The target is the C2 domain of mouse synaptotagmin-17.

Target sequence: QLGMLHFSTQYDLLHNHLTVRVIEARDLPPPISHDGSRQDMAHSNPYVKICLLPDQKNSKQTGVKRKTQKPVFEERYTFEIPFLEAQRRTLLLTVVDFDKFSRHCVIGKVAVPLCEVDLVKGGHWWK

Starting binder sequence: DDEDEEIRSFFKETFRRLYRYGGSEAREQLREIYEYVMSLPRKKRRRLFRQLKSLFDHLFEQLQ

Predicted complex (target, then binder):
Amino acid sequence: QLGMLHFSTQYDLLHNHLTVRVIEARDLPPPISHDGSRQDMAHSNPYVKICLLPDQKNSKQTGVKRKTQKPVFEERYTFEIPFLEAQRRTLLLTVVDFDKFSRHCVIGKVAVPLCEVDLVKGGHWWK
Amino acid sequence: DDEDEEIRSFFKETFRRLYRYGGSEAREQLREIYEYVMSLPRKKRRRLFRQLKSLFDHLFEQLQ
Repeated sequence: QLGMLHFSTQYDLLHNHLTVRVIEARDLPPPISHDGSRQDMAHSNPYVKICLLPDQKNSKQTGVKRKTQKPVFEERYTFEIPFLEAQRRTLLLTVVDFDKFSRHCVIGKVAVPLCEVDLVKGGHWWK
Repeated sequence: DDEDEEIRSFFKETFRRLYRYGGSEAREQLREIYEYVMSLPRKKRRRLFRQLKSLFDHLFEQLQ
């Protein structure tokens, strides 16, 4: 079962701001523990990491949404970046399951080369 | 070629409109963007042009 992540981008040419809005996720697969067992779907605690590759150090992160496979984040993050530099970057959104007793597990990733998308429109699928 | 004229006309009008609202940085960035757009292969040029038009249409709506 493939999950879906709903997000959008908007670019402000006057201020050199790329705003990434992380809206919601749907149909997230249940997390798999390190031993390979499938956990109860009601125990997923998803959050989303956002960065502009190749830079992985200036990342943003949503709050953790507890016990849900249908998180609604509705959070916005702004990167100050000139338009032409943004054209060289790839927006990476990583959906992660938070577990304070285990290492965090990646649920899915969406990678979007910014030169290939309409910065006014957003909202896409992931596997 | 008619599409290239549409692109040239759009940037000419946008530069004129930004002169009212923007400082030298915005106009210089617009010039750099125009040169980049025109340097691209036709397919990529069309895609980027549509995106830029949407961005500027949105911008000018906010300035009204």

Nothing here was measured in a lab: the structures and the effects on binding are all computational predictions.

## Variant 1: L48Y

The first substitution, L48Y in the binder's third helix, leaves computed binding about where it was. Neither the starting design nor this variant settles into a reliable position on the target, so there are no contacts to compare. The starting design remains the parent sequence, the one on which the next substitution is made.

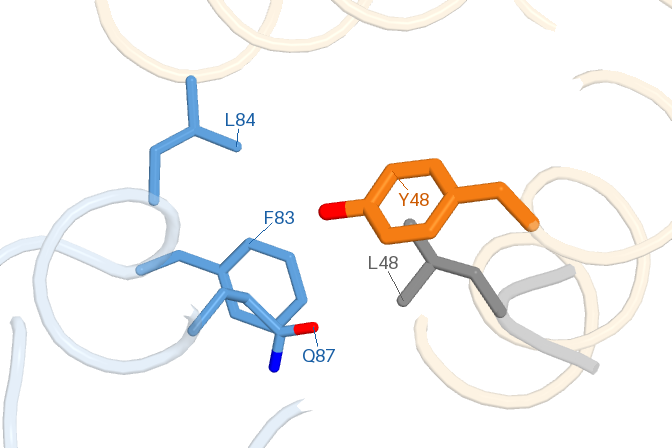
L48Y near the target's Phe83, Leu84 and Gln87, with the old side chain in gray, the new one in orange and target residues in blue. Here and below, any dashes link polar atoms that lie close in one sampled model; a bond that most other predictions lack is treated as absent in the text.

## Variant 2: F56Y

With F56Y, also in helix 3, computed binding goes up sharply. The binder now takes a well-defined position, with Tyr56 resting against Leu13 in a target loop. Tyrosine keeps an aromatic ring that suits a leucine neighbor and adds a hydroxyl, which may be more comfortable at a partly exposed edge. That contact alone doesn't explain so large a gain. This variant becomes the parent sequence.

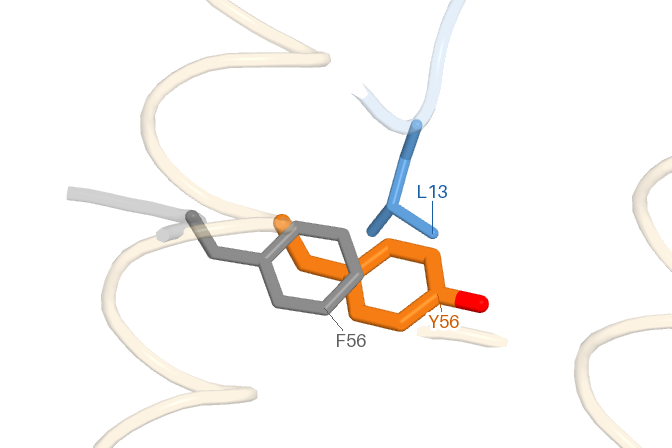
F56Y beside the target's Leu13.

## Variant 3: L63Y

Computed binding drops steeply with L63Y, near the end of helix 3. Leu63 only grazes the target's Leu14, and the tyrosine finds no lasting partner. The binder's His58 picks up target Val120, but its Tyr36 loses target Gln87, and its Gln51 loses both a contact with target Asp118 and a hydrogen bond to the backbone of target Leu119. The larger ring may alter how the helix sits.

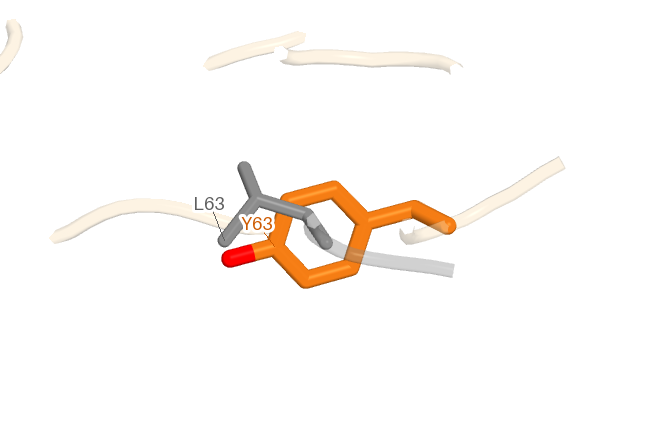
L63Y, with the old binder laid onto the new pose and no target residue close enough to draw.

## Variant 4: T14V

T14V, in the binder's first helix, sends computed binding far down. Neither side chain holds a contact with the target, yet the binder's Tyr36, Gln51 and Gln62 let go of target Gln87, Val120 and Leu14, respectively. Valine is about the size of threonine but has no hydroxyl, so the effect may travel through the binder's own fold.

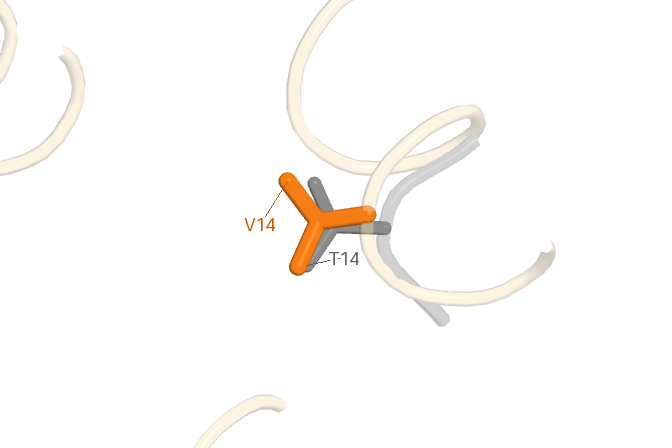
T14V, with no target residue near enough to show.

## Variant 5: Y36W

In helix 2, Y36W lowers computed binding a great deal. Tryptophan lies against the same helical target residues as tyrosine, Leu84 and Gln87. The losses are over on helix 3, where Gln51 gives up target Asp118 and its hydrogen bond to target Leu119, and Gln62 leaves target Leu14. Perhaps the wider ring keeps its own contacts by nudging the rest of the binder out of place.

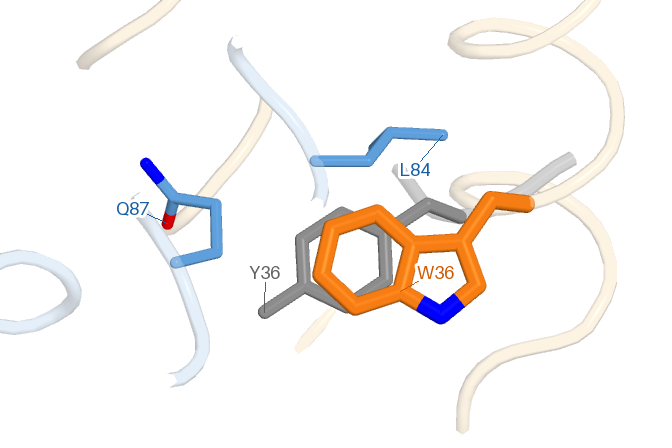
Y36W with the target's Leu84 and Gln87.

## Variant 6: Q29E

Computed binding holds roughly steady after Q29E in helix 2. The binder's Gln29 forms a hydrogen bond with target Asn16, whereas glutamate merely brushes target Asn16, Pro82 and Phe83. A polar side chain of similar shape seems to be enough here, even without the bond. The parent sequence keeps Gln29.

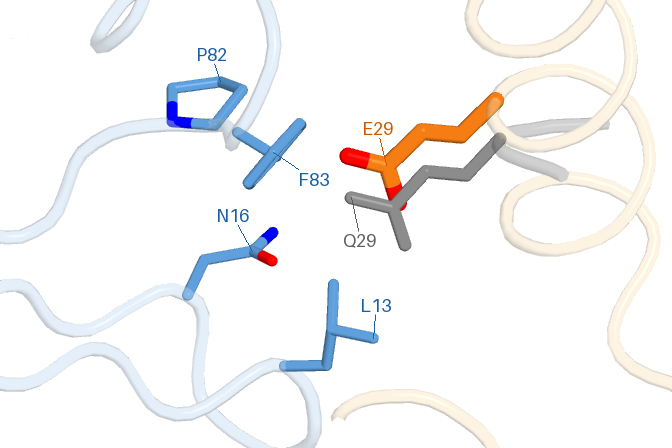
Q29E among the target's Leu13, Asn16, Pro82 and Phe83.

## Variant 7: Y36E

Y36E brings computed binding down. Glutamate still meets target Leu84 but loses the tyrosine's contact with target Gln87. The binder's Gln51 abandons target Asp118, Leu119 and Val120 and hydrogen-bonds to Gln87 instead. Binder Gln29 gains a bond to the backbone of target Leu13, and binder Leu55 reaches target Leu119, but these gains don't make up the difference. A charged group is probably a poor stand-in for a flat ring beside a leucine.

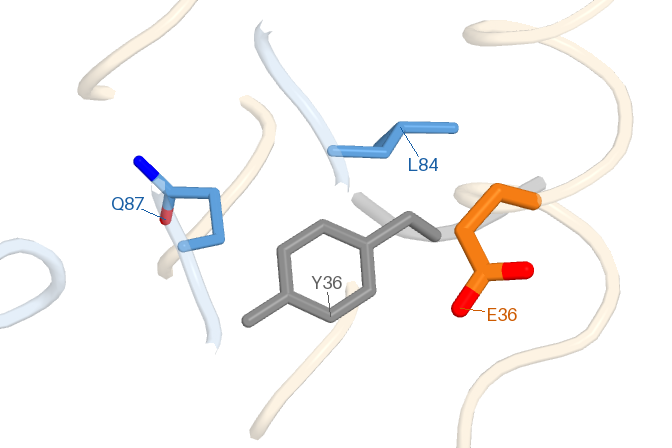
Y36E next to the target's Leu84 and Gln87.

## Variant 8: L52K

After L52K in helix 3, computed binding falls a long way. The binder's Leu52 sits against target Phe83, a natural pairing of nonpolar surfaces, and with lysine the binder no longer has a dependable position at all. The likely cause is the cost of taking a charge out of water and placing it against an aromatic ring that offers no opposite charge.

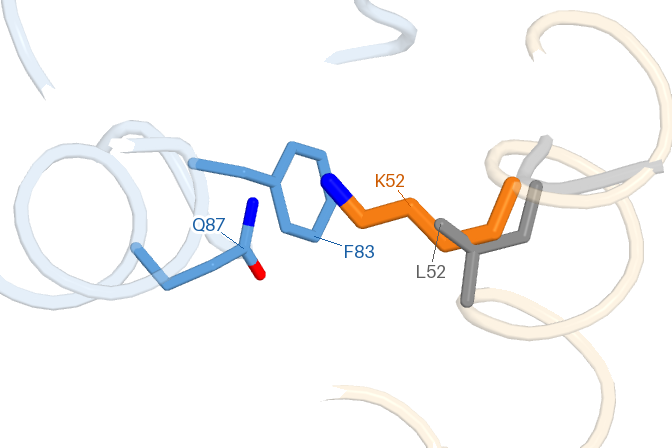
L52K near the target's Phe83 and Gln87, with the variant laid onto the earlier design's pose.

## Variant 9: L48R

One helical turn away, L48R cuts computed binding severely. Leu48 also leans on target Phe83, while arginine only skims target Gln87 and Cys115. The binder shifts, bringing its Leu63 onto target Leu14 but pulling its Tyr36 off target Gln87 and its Gln51 off target Asp118 and Leu119. Together with L52K, this suggests that Phe83 favors nonpolar neighbors.

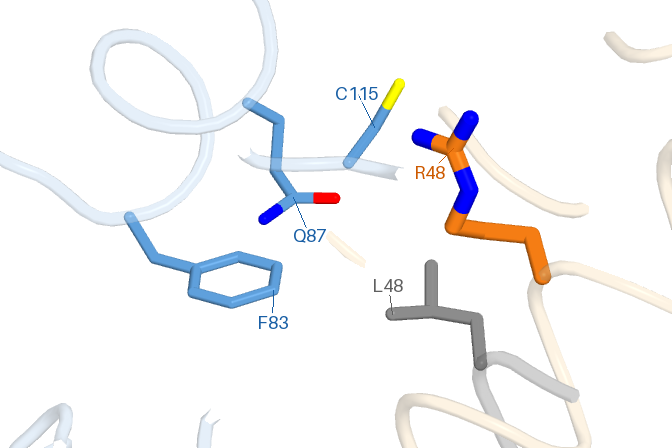
L48R with the target's Phe83, Gln87 and Cys115.

## Variant 10: I33L

Computed binding goes down with I33L in helix 2. Ile33 spans target Phe83 and Leu84, but leucine reaches only Leu84, and the hydrogen bond from binder Gln29 to target Asn16 disappears. The two side chains have the same atoms and branch at different points, so shape appears to matter here along with hydrophobicity.

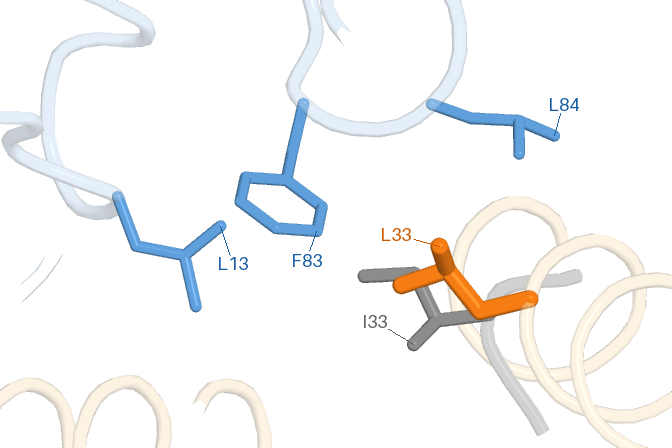
I33L beside the target's Leu13, Phe83 and Leu84.

## Variant 11: L48F

The substitution L48F reduces computed binding. Phenylalanine trades the leucine's contact with target Phe83 for one with Leu84, and the binder moves. Its Ala26 meets target Leu14, and its Gln29 hydrogen-bonds to target Tyr11 and the backbone of Phe83. Meanwhile its Tyr36 loses target Gln87, and its Gln51 loses target Asp118 and Leu119.

The ring may be too bulky for this arrangement. Tyrosine made little difference here earlier, but that design had no settled interface to disturb.

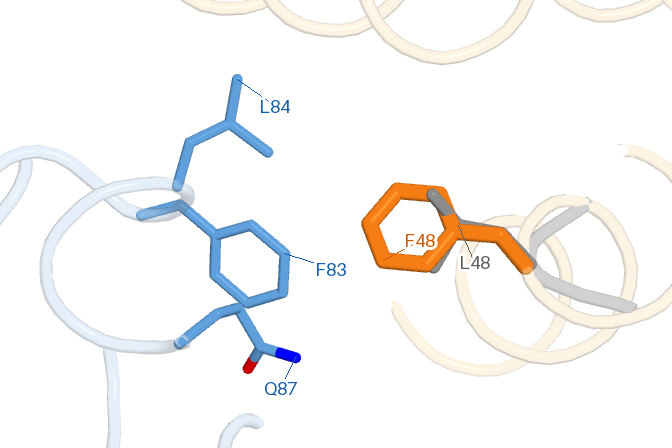
L48F near the target's Phe83, Leu84 and Gln87, with the old binder laid onto the new pose.

## Variant 12: Q29I

Q29I takes computed binding down dramatically. The hydrogen bond to target Asn16 is gone, and the binder's placement becomes uncertain. Since glutamate also loses that bond at little cost, the bond is unlikely to be the whole story. More plausibly, a nonpolar side chain that branches close to the backbone fits badly where a longer, flexible, polar one is tolerated.

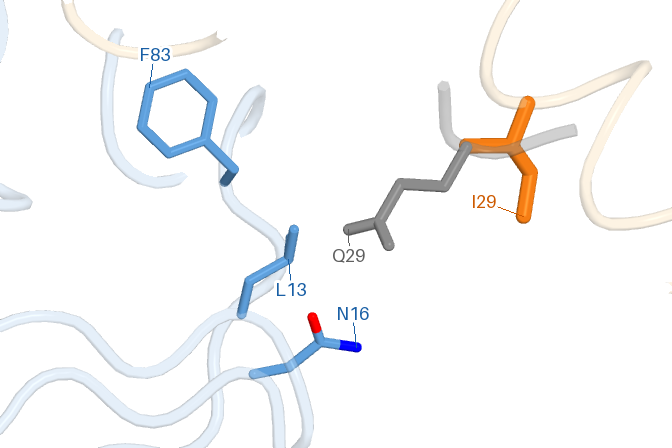
Q29I with the target's Leu13, Asn16 and Phe83.

## Variant 13: Q62E

Toward the end of helix 3, Q62E lowers computed binding. Gln62 lies against target Leu14, while glutamate keeps no stable contact. The binder's Tyr36 also slips from target Gln87, and its Gln51 from target Val120. The new negative charge may prefer water to the leucine surface, or be repelled by the target's nearby Asp12.

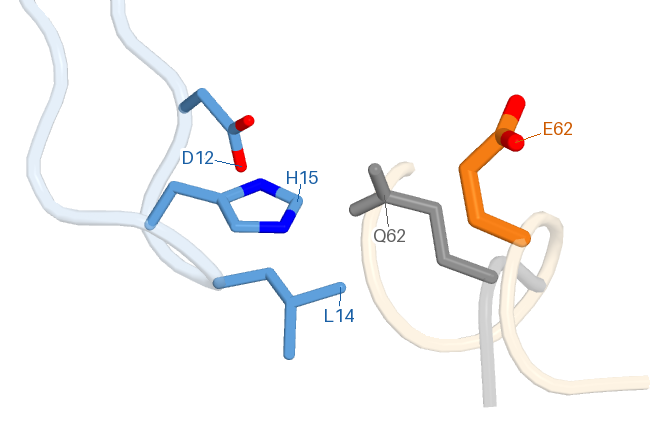
Q62E near the target's Asp12, Leu14 and His15.

## Variant 14: S54T

Computed binding goes up with S54T in helix 3. Both serine and threonine touch Val120 in a target loop, so the partner is unchanged. Threonine keeps the hydroxyl and adds a methyl group, which probably gives the valine a little more nonpolar surface to rest on. This variant is the new parent sequence, carrying both F56Y and S54T.

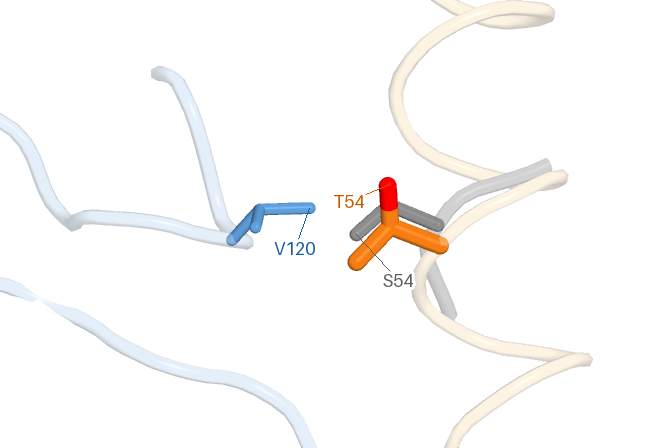
S54T beside the target's Val120.

## Variant 15: Y36W

On the new parent sequence, Y36W makes computed binding go down. Tryptophan again keeps the tyrosine's contacts with target Leu84 and Gln87, and this time the casualty is the hydrogen bond between binder Gln29 and target Asn16. The drop is smaller than before, but in both backgrounds the bigger ring seems to unsettle another part of the interface.

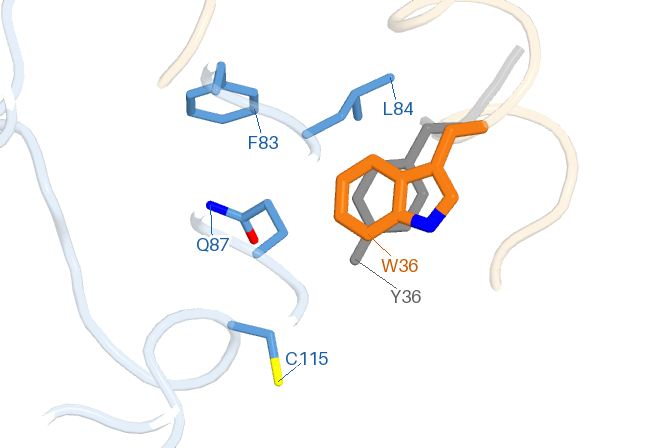
Y36W among the target's Phe83, Leu84, Gln87 and Cys115.

## Variant 16: L30T

L30T, in helix 2, has little effect on computed binding. Neither leucine nor threonine makes lasting contact with the target, and the binder appears to tolerate a smaller, more polar residue here. The substitution is not carried forward.

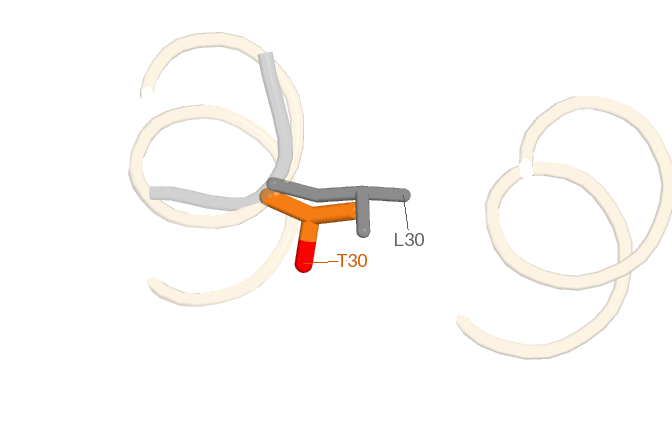
L30T, with no target residue within drawing range.

## Variant 17: Q29E

Repeating Q29E with Thr54 in place leaves computed binding essentially unchanged. Once more, the hydrogen bond to target Asn16 gives way to glancing contacts, here with Asn16 and Phe83. This supports the idea that the position accepts either polar side chain. The parent sequence retains glutamine.

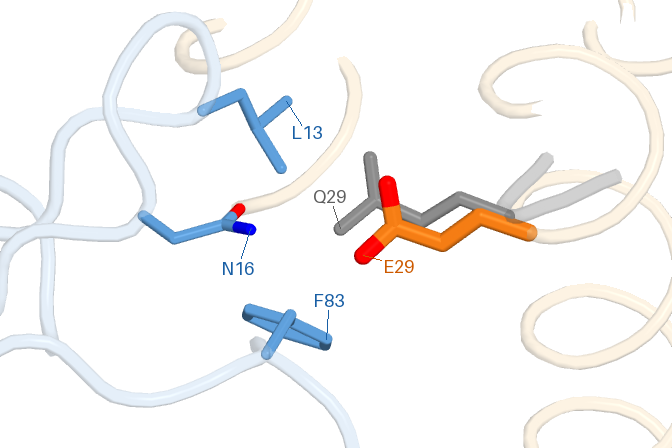
Q29E with the target's Leu13, Asn16 and Phe83.

## Variant 18: S39T

Computed binding stays about level with S39T in helix 2. The chemical change is the same as in S54T, but neither side chain at position 39 engages the target, so the extra methyl presumably has nothing there to cover. The parent sequence stays as it is.

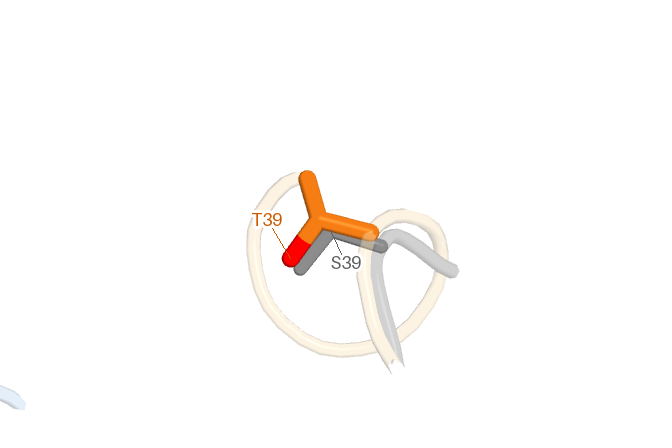
S39T, with no target residue close enough to appear.

## The resulting design

The best design overall combines F56Y and S54T. Its computed binding is far above that of the starting design, and its interface is predicted with confidence.

Final sequence: DDEDEEIRSFFKETFRRLYRYGGSEAREQLREIYEYVMSLPRKKRRRLFRQLKTLYDHLFEQLQ

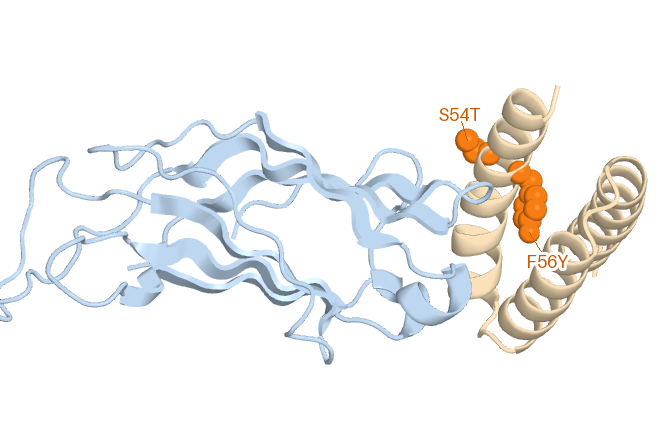
The whole final complex, with the target in pale blue, the binder in pale orange and the side chains that differ from the start as orange spheres.

## What this target wants

The predictions favor a largely nonpolar face built from binder helices 2 and 3. Ile33, Leu48, Leu52 and Leu55 gather around the target's Phe83, and Ile33 also covers target Leu84. Aliphatic side chains of the right shape seem to suit this patch best.

Along helix 3, Leu55, Tyr56 and Leu59 meet target Leu13, while Leu59 and a neutral Gln62 meet target Leu14. Tyrosine is strongly favored over phenylalanine at binder position 56, and threonine is favored over serine at 54, where it joins Leu55 against target Val120. Binder positions 55 and 59 were never varied, so their preferences are inferred from contacts alone.

At binder position 36, tyrosine is predicted to suit target Leu84 and Gln87 better than tryptophan or glutamate. Position 29 favors a polar side chain near target Asn16, either glutamine or glutamate. The binder's Gln51, also never varied, touches target Asp118 and Val120 and hydrogen-bonds to the backbone of Leu119, and many variants with lower computed binding lose some of that hold.

The predictions argue against positive charges at binder positions 48 and 52, glutamate at 36 or 62, isoleucine at 29, leucine at 33, and extra bulk at 36, 48 or 63. Positions away from the interface also call for care: threonine is tolerated at 30 and 39, but replacing the binder's Thr14 with valine carries a large predicted cost.